Student: The target is the Toprim domain of recombination protein RecR from Fusobacterium nucleatum subsp. nucleatum.

Target sequence: RIICVVEESKDIMILEKTTKFRGVYHVLNGRLDPLNGITPNELNIKSLLERIAKDDIEEIILATNPNIEGETTAMYLAKLMKNFGIKITKLASGIP

Starting minibinder: MIVEMTLREYFEMVLSYYAKQLGFNISFEDGEIIFETDDKSETAKRFKANVELFKEILKDSDDDDTIFYVEF

In silico complex, binder last:
């Protein structure tokens, strides 16, 4: 009932080696990148919303990469999901 | 450690952190993000583009009472 959102499938292995999380992952297949024209339509966001609507999801963990694009992507998703009545957690790796 | 934050509080923390790392000045007034630079490097362009996207994300009347948990 918890989905961890990552940018790429390779991030799953990293998180499983460095955290205790052993739940379900959703792979965006990229990140928002305004200089390179990567918009929400190019990411697996619609399917994430469909999974949340179909399943009884109580928490989303945003685990995008620790850079400005990853943070921007996480914030876009947080705003998009804010009215779903679900707990939204952001991993702030790399920020002391 | 898990801290509760509003979306705006997290924005300000993230932008302040990366601005400091890159040597840029950024400020926040009445819910507005203020960033101006003469730097024309690719780094500055990348940072500015993300700042503008942050502004777009917040531009609608957004409710800041959303619970947002941050794990450090």
């Amino acid at each position: 009932r918890i989905i961890c959102v990552v940018e790429e499938s390779k991030d799953i292995m990293i998180l499983e080696k460095t955290t205790k999380f052993r739940g379900v992952y959703h792979v965006l297949n990229g990140r928002l990148d305004p200089l390179n024209g990567i918009t929400p339509n190019e990411l697996n966001i619609k399917s994430l919303l469909e999974r949340i609507a179909k399943d009884d999801i109580e928490e989303i963990i945003l685990a995008t990469n620790p850079n400005i694009e990853g943070e921007t992507t996480a914030m876009y998703l947080a705003k998009l999901m804010k009215n779903f009545g679900i707990k939204i957690t952001k991993l702030a790796s790399g920020i002391p | 450690m898990i801290v509760e934050m509003t979306l705006r509080e997290y924005f300000e923390m993230v932008l302040s952190y990366y601005a400091k790392q890159l040597g840029f000045n950024i400020s926040f007034e009445d819910g507005e993000i203020i960033f101006e630079t003469d730097d024309k490097s690719e780094t500055a362009k990348r940072f500015k583009a993300n700042v503008e996207l942050f502004k777009e994300i917040l531009k609608d009347s957004d409710d800041d009472d959303t619970i947002f948990y941050v794990e450090f």

Tutor: Every structure and binding effect we discuss is inferred by computation, not observed in an experiment.

Student: The first mutant has D62W and I67V. The binder's loop residue Asp62 only grazes target Lys82, and Ile67, on a strand, has no stable target contact. What happens?

Tutor: Predicted binding is essentially unchanged. Neither new side chain settles against the target, which probably explains why. The starting design remains the parent sequence, which is replaced only after a predicted gain.

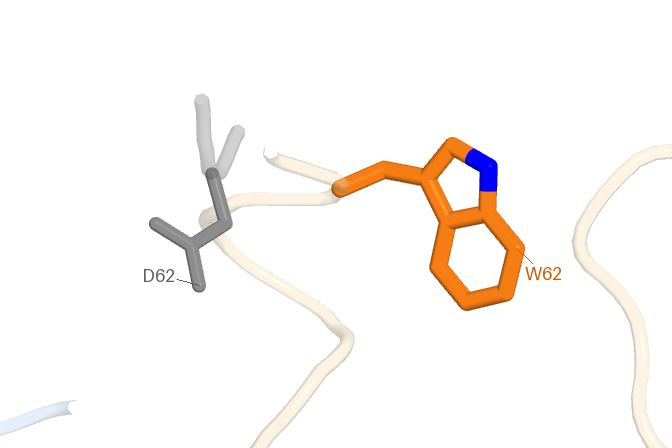
D62W with the old binder laid onto the new pose, the old side chain gray and the new one orange; target residues, blue in close-ups, are too distant to appear here. Dashes in these pictures mark polar contacts in a single prediction; the text follows the consensus of the predictions, so the two can differ.

Student: What about K45Y and D60W? The binder's Lys45, in helix 2, brushes target Leu35, and Asp60, in a loop, just reaches target Lys79.

Tutor: The prediction stays level. Tyr45 remains marginal, while Trp60 lies against target Tyr76, Lys79 and Leu80. Added contact need not improve a design.

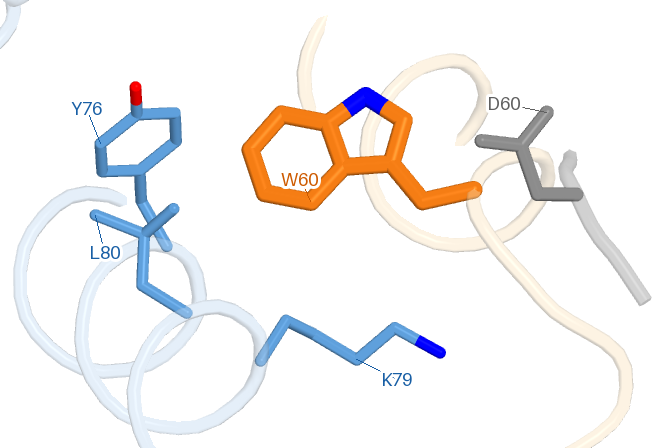
D60W beside target Tyr76, Lys79 and Leu80.

Student: And L7Y with E56M? Leu7, in binder helix 1, rests on target Met75 and Lys79, and Glu56, in helix 2, skims that lysine.

Tutor: Neither a gain nor a loss is predicted. Tyr7 also reaches target Ala78 and Lys82 and hydrogen-bonds to the Ala78 backbone. Met56 has no lasting contact, and binder Ile57 loses its backbone hydrogen bond to target Lys79, so the changes may cancel.

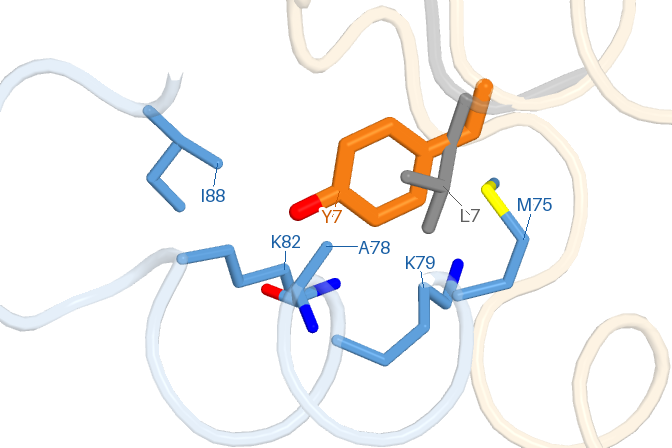
L7Y among target Met75, Ala78, Lys79 and Lys82.

Student: In helix 2, Arg46 forms a salt bridge with target Glu69, while Asn50 touches target Ile68 and hydrogen-bonds to Glu69 and Thr72. What do R46M and N50L do?

Tutor: They bring a predicted loss. Met46 meets target Leu35, and Leu50 meets target Pro34 and Ile68. Neither side chain can pair with a carboxylate, so leaving Glu69 without these polar partners is the likely cost, despite a new salt bridge from binder Asp63 to target Lys82.

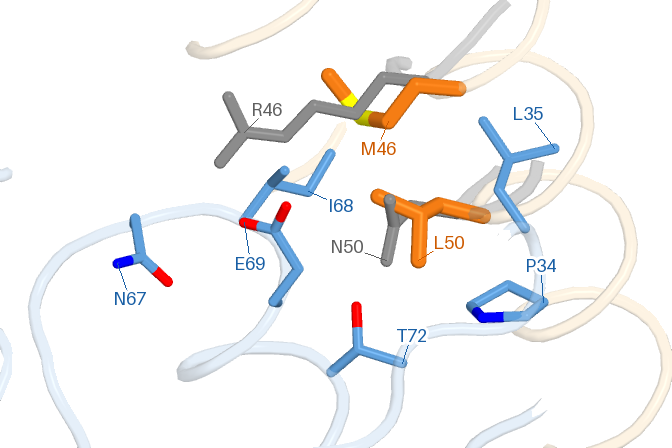
R46M and N50L with target Pro34, Leu35, Ile68, Glu69 and Thr72.

Student: Suppose the arginine that pairs with Glu69 takes R46K instead, along with L15V in helix 1, where Leu15 hardly reaches target Ile68?

Tutor: That is neutral in the predictions. Lys46 keeps the salt bridge, suggesting that either positive side chain serves. Val15 has no stable contact, and binder Asn50 loses its hydrogen bond to Glu69.

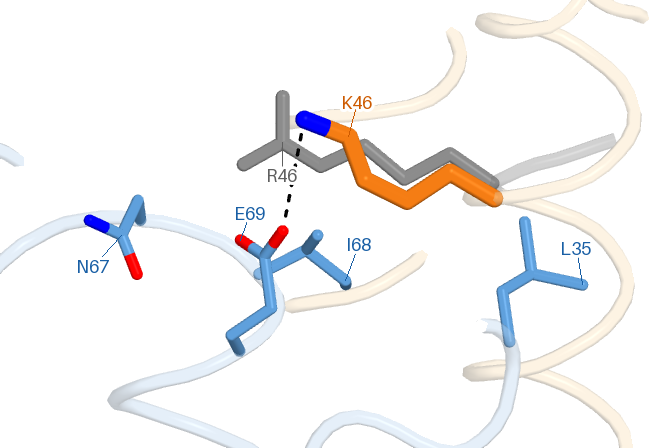
R46K near target Leu35, Ile68 and Glu69.

Student: Next are I57V and Y69F. Ile57, in helix 2, contacts target Tyr76 and Lys79. The binder's Tyr69, in strand 4, touches target Lys87 and Thr89 and pairs with the backbone of Ile88 and Lys90.

Tutor: Expected binding holds steady. All those contacts survive, so the missing methyl and hydroxyl groups seem dispensable.

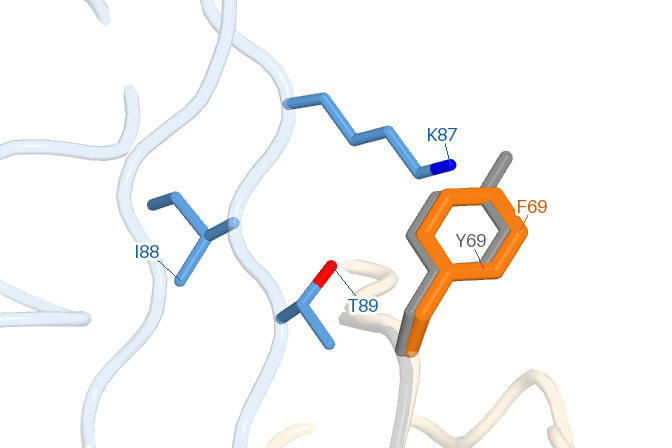
Y69F alongside target Lys87, Ile88 and Thr89.

Student: How does Y10E fare? Tyr10, in helix 1, hydrogen-bonds to target Glu71 and leans on it, Met75 and Lys90.

Tutor: It is predicted to roughly match the parent sequence. Glu10 keeps the Met75 contact and forms a salt bridge with Lys90, but sits near the target's negative Glu71. Attraction and repulsion plausibly offset each other.

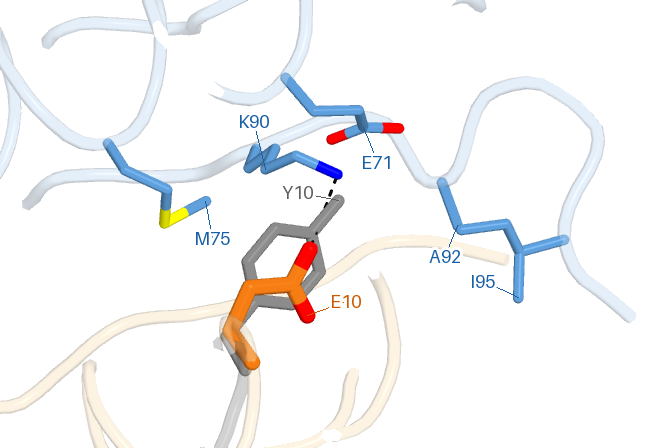
Y10E with target Glu71, Met75 and Lys90.

Student: Take Y17H and E56W. Tyr17, in helix 1, hydrogen-bonds to the backbone of target Gly94 and covers Ile95 and Pro96, while Glu56 grazes target Lys79.

Tutor: No real change is predicted. His17 keeps the hydrogen bond and the Ile95 contact, though not Pro96, and Trp56 finds target Tyr76. A smaller polar ring may suffice, unless the tryptophan masks a cost.

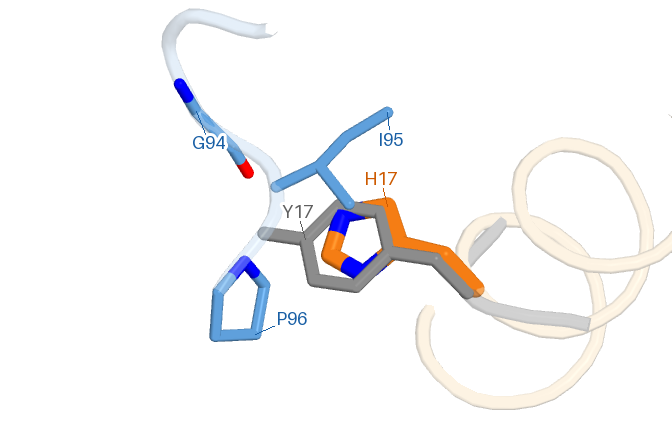
Y17H beside target Gly94, Ile95 and Pro96.

Student: What of N50H with L53V? Asn50 bonds to target Glu69 and Thr72, and Leu53, a turn further along, touches target Leu32, Pro34 and Thr72.

Tutor: The computed result is about even. His50 fits against target Pro34, Ile68 and Glu69 and hydrogen-bonds to Thr72, while Val53 gives up Leu32. Histidine, polar and usually uncharged, seems a workable stand-in for asparagine.

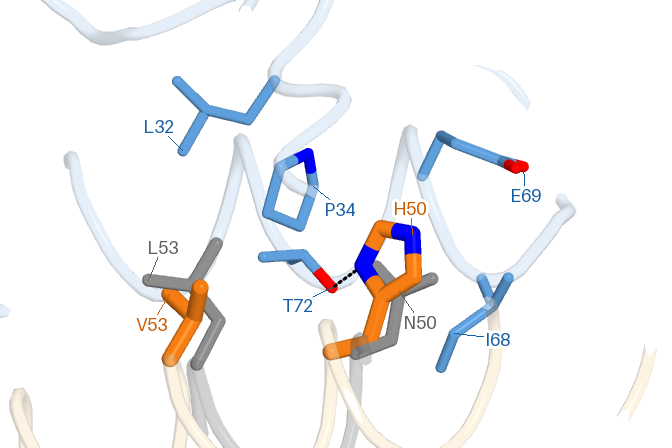
N50H and L53V with target Leu32, Pro34, Ile68, Glu69 and Thr72.

Student: And F68Y alone? The binder's Phe68, in strand 4, sits against target Met75, Ile88 and Lys90.

Tutor: Predicted binding barely moves. Tyr68 retains only Ile88, which suggests that the ring's other contacts contribute little.

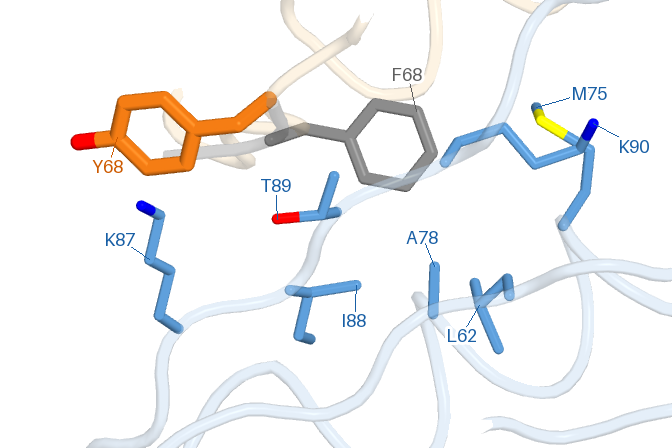
F68Y among target Met75, Ala78, Ile88 and Lys90.

Student: Now F54I and S61E. Phe54, in helix 2, touches target Thr72, and the loop residue Ser61 has no regular partner on the target.

Tutor: This is a predicted gain, and both edits enter the parent sequence. Ile54 still touches Thr72, and Glu61 forms a salt bridge with target Lys82. Binder Asn50 settles against target Glu69 but loses its bond to Thr72. The charge pair or the smaller side chain could be responsible; this mutant cannot separate them.

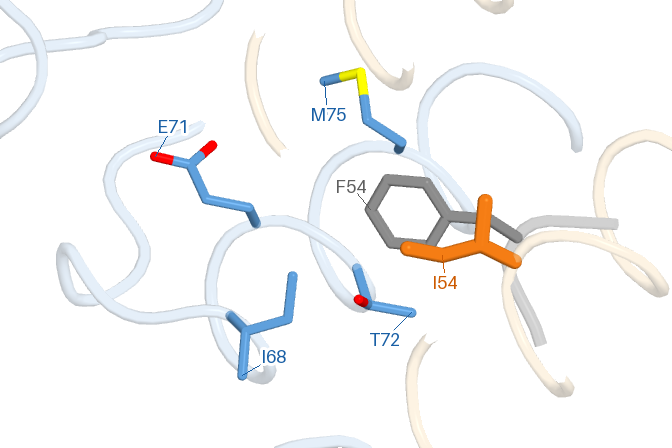
F54I near target Ile68, Glu71, Thr72 and Met75.

Student: What follows from N50K and E61Y? Asn50 now touches target Pro34 and Ile68 and bonds to Glu69, while Glu61 pairs with target Lys82.

Tutor: A large predicted loss. Lys50 forms a salt bridge with Glu69, but binder Arg46 loses its own, and binder Ala49 leaves Pro34. Tyr61 touches Lys82 without pairing charges. Competition for Glu69 and the missing bridge to Lys82 may both contribute.

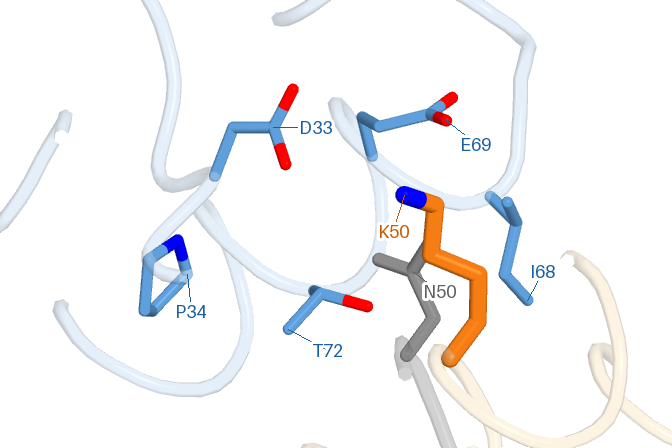
N50K with target Pro34, Ile68, Glu69 and Thr72.

Student: How about N50L at that same partner of Glu69, with T66D, where the binder's loop rests on target Lys82?

Tutor: The predictions show a loss. Leu50 touches target Pro34, Ile68 and Glu69 but offers no hydrogen bond, while Asp66 contacts Lys82 without a salt bridge. Both Leu50 mutants lose ground, which points to a need for polarity there, though neither isolates the edit.

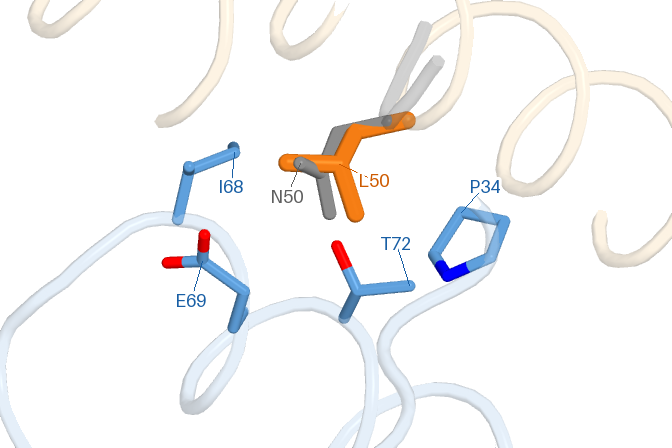
N50L facing target Pro34, Ile68, Glu69 and Thr72.

Student: What does F68L do, removing the binder's ring from target Met75, Ile88 and Lys90?

Tutor: It yields a predicted gain and joins the parent sequence. Leu68 touches only Ile88, binder Asn50 regains its bond to target Thr72, and binder Tyr69 leaves target Thr89. Tyrosine had the same lone contact without benefit, so contacts explain little here. Perhaps the smaller leucine lets the surfaces fit more easily.

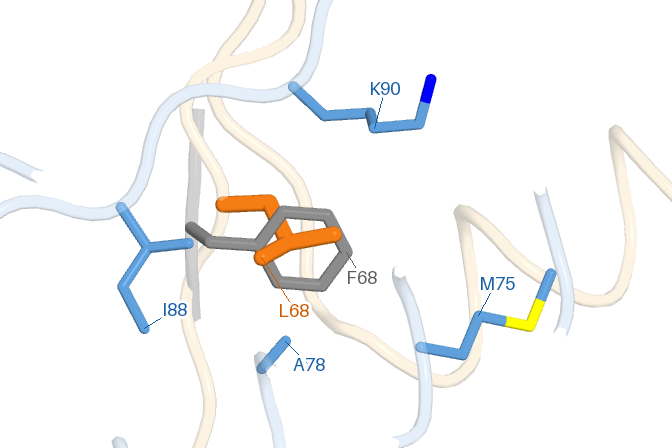
F68L among target Met75, Ala78, Ile88 and Lys90.

Student: Consider R46Y and N50E. Arg46 has its salt bridge to target Glu69, and Asn50 bonds to both Glu69 and Thr72.

Tutor: Here a loss is predicted. Tyr46 rests on target Leu35 instead. Glu50 keeps the Thr72 bond but puts a negative charge beside Glu69 just as the positive partner disappears, a probably unfavorable combination.

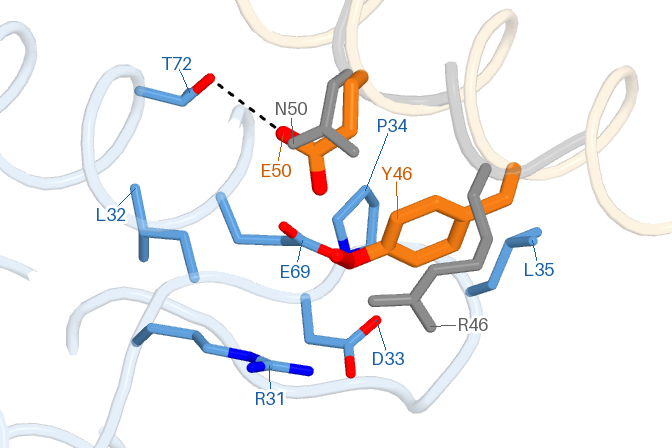
R46Y and N50E with target Pro34, Leu35, Glu69 and Thr72.

Student: And L58Y with E71D? Leu58, in helix 2, has no stable target contact. The binder's own Glu71, in strand 4, pairs with the backbone of target Lys90 and Ala92 and touches Leu91.

Tutor: The pair gives a predicted gain and is carried forward. Tyr58 lies against target Met75 and Lys79 and hydrogen-bonds to the Met75 backbone, while binder Leu7 shifts from Met75 to target Ala78. Asp71 preserves the strand contacts. The tyrosine's changes are more visible, but either edit could supply the benefit.

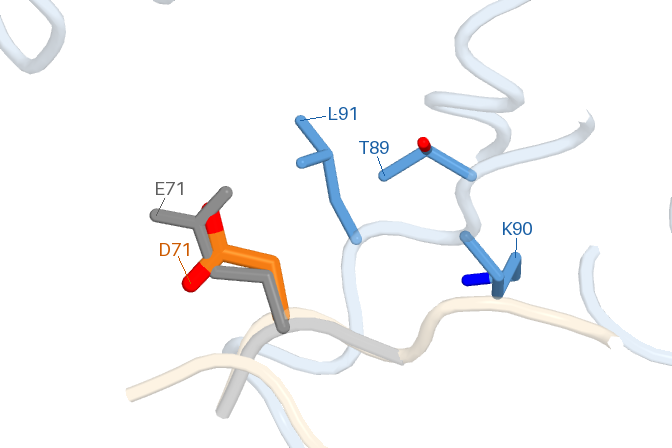
Binder edit E71D alongside target Thr89, Lys90 and Leu91.

Student: What about N50I and Y58L? Asn50 bonds to target Glu69 and Thr72, and Tyr58 has those contacts with target Met75 and Lys79.

Tutor: That comes out as a predicted loss. Ile50 touches target Pro34, Ile68 and Glu69 without hydrogen bonds, and Leu58 scarcely reaches Lys79. The resemblance to the Leu50 mutants makes lost polarity a reasonable suspect, although Y58L may contribute.

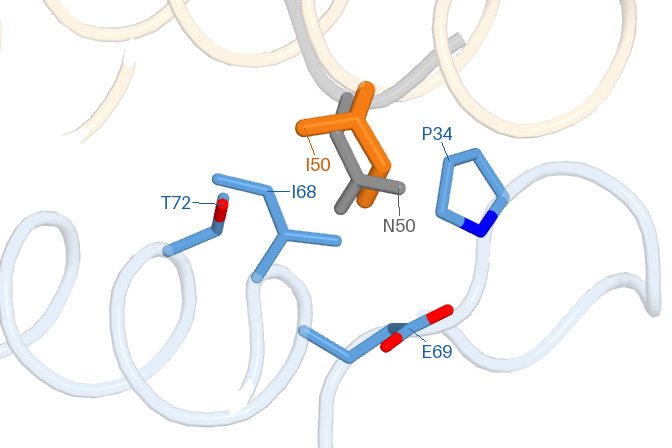
N50I near target Pro34, Ile68, Glu69 and Thr72.

Student: Met13, in binder helix 1, rests on target Ile95. What is the effect of M13T?

Tutor: A predicted loss, attributable to this one edit. Thr13 makes no lasting target contact, probably because it is too short to reach the hydrophobic Ile95.

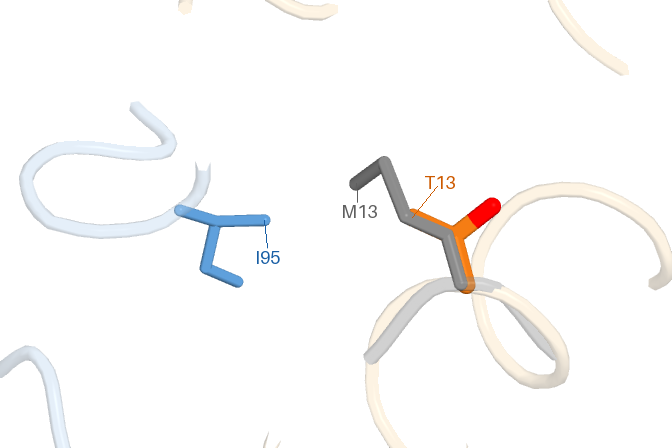
M13T beside target Ile95.

Student: How do F11A and Y58L fare together? Phe11, in helix 1, touches target Met75, while Tyr58 bonds to that residue's backbone and contacts it and Lys79.

Tutor: They produce a predicted gain, and both are kept. Ala11 still touches Met75, and Leu58 has no stable contact. Binder Leu7 returns to target Met75 and Lys79, and binder Ile57 also reaches Met75. Removing bulk may let these neighbors close in. Since Y58L appears in both a loss and a gain, its accompanying edit seems to matter.

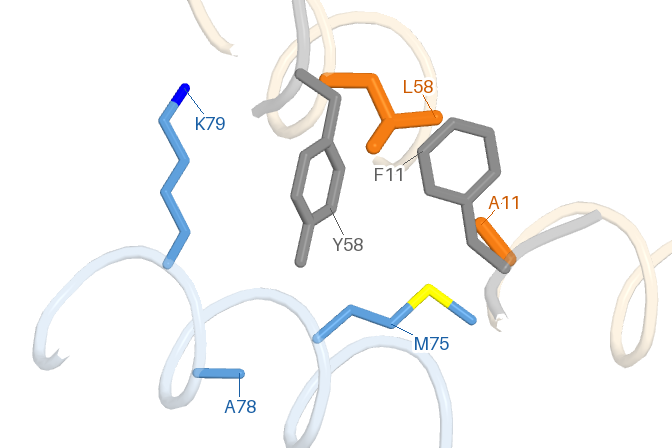
F11A and Y58L with target Met75, Ala78 and Lys79.

Student: Which design is best overall?

Tutor: That last mutant, with a confidently modelled interface and a large predicted gain over the start. It carries F11A, F54I, S61E, F68L and E71D, with position 58 back at leucine.

Final sequence: MIVEMTLREYAEMVLSYYAKQLGFNISFEDGEIIFETDDKSETAKRFKANVELIKEILKDEDDDDTILYVDF

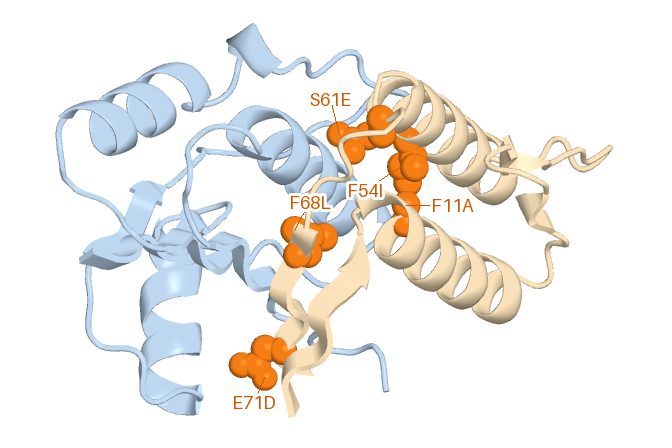
The final complex, with the target pale blue, the binder pale orange and side chains that differ from the start as orange spheres.

Student: So what does this target want from a binder?

Tutor: The predictions favor modestly sized hydrophobic side chains against the target helix bearing Thr72, Met75 and Ala78, supplied by binder Leu7, Ala11, Ile54, Ile57 and Leu68. Of the retained edits, only F68L shows its benefit alone. At binder position 13, they favor a nonpolar side chain long enough to reach target Ile95.

Around that core, they favor a positive residue at binder position 46 for target Glu69, an uncharged hydrogen-bonding residue at 50, and probably glutamate at 61 for target Lys82. Binder positions 69 and 71 pair through their backbones with the target's stretch from Ile88 to Ala92 and accept conservative edits. Binder Tyr10, Tyr17 and Tyr18 add hydrogen bonds, though the first two appear replaceable and the third is untested.

The predictions argue against aliphatic or charged residues at binder position 50, although every such mutant carries a second edit. They also discourage depriving target Glu69 of its partners, shortening binder Met13 to threonine, or adding large aromatics at the rim merely to make more contact.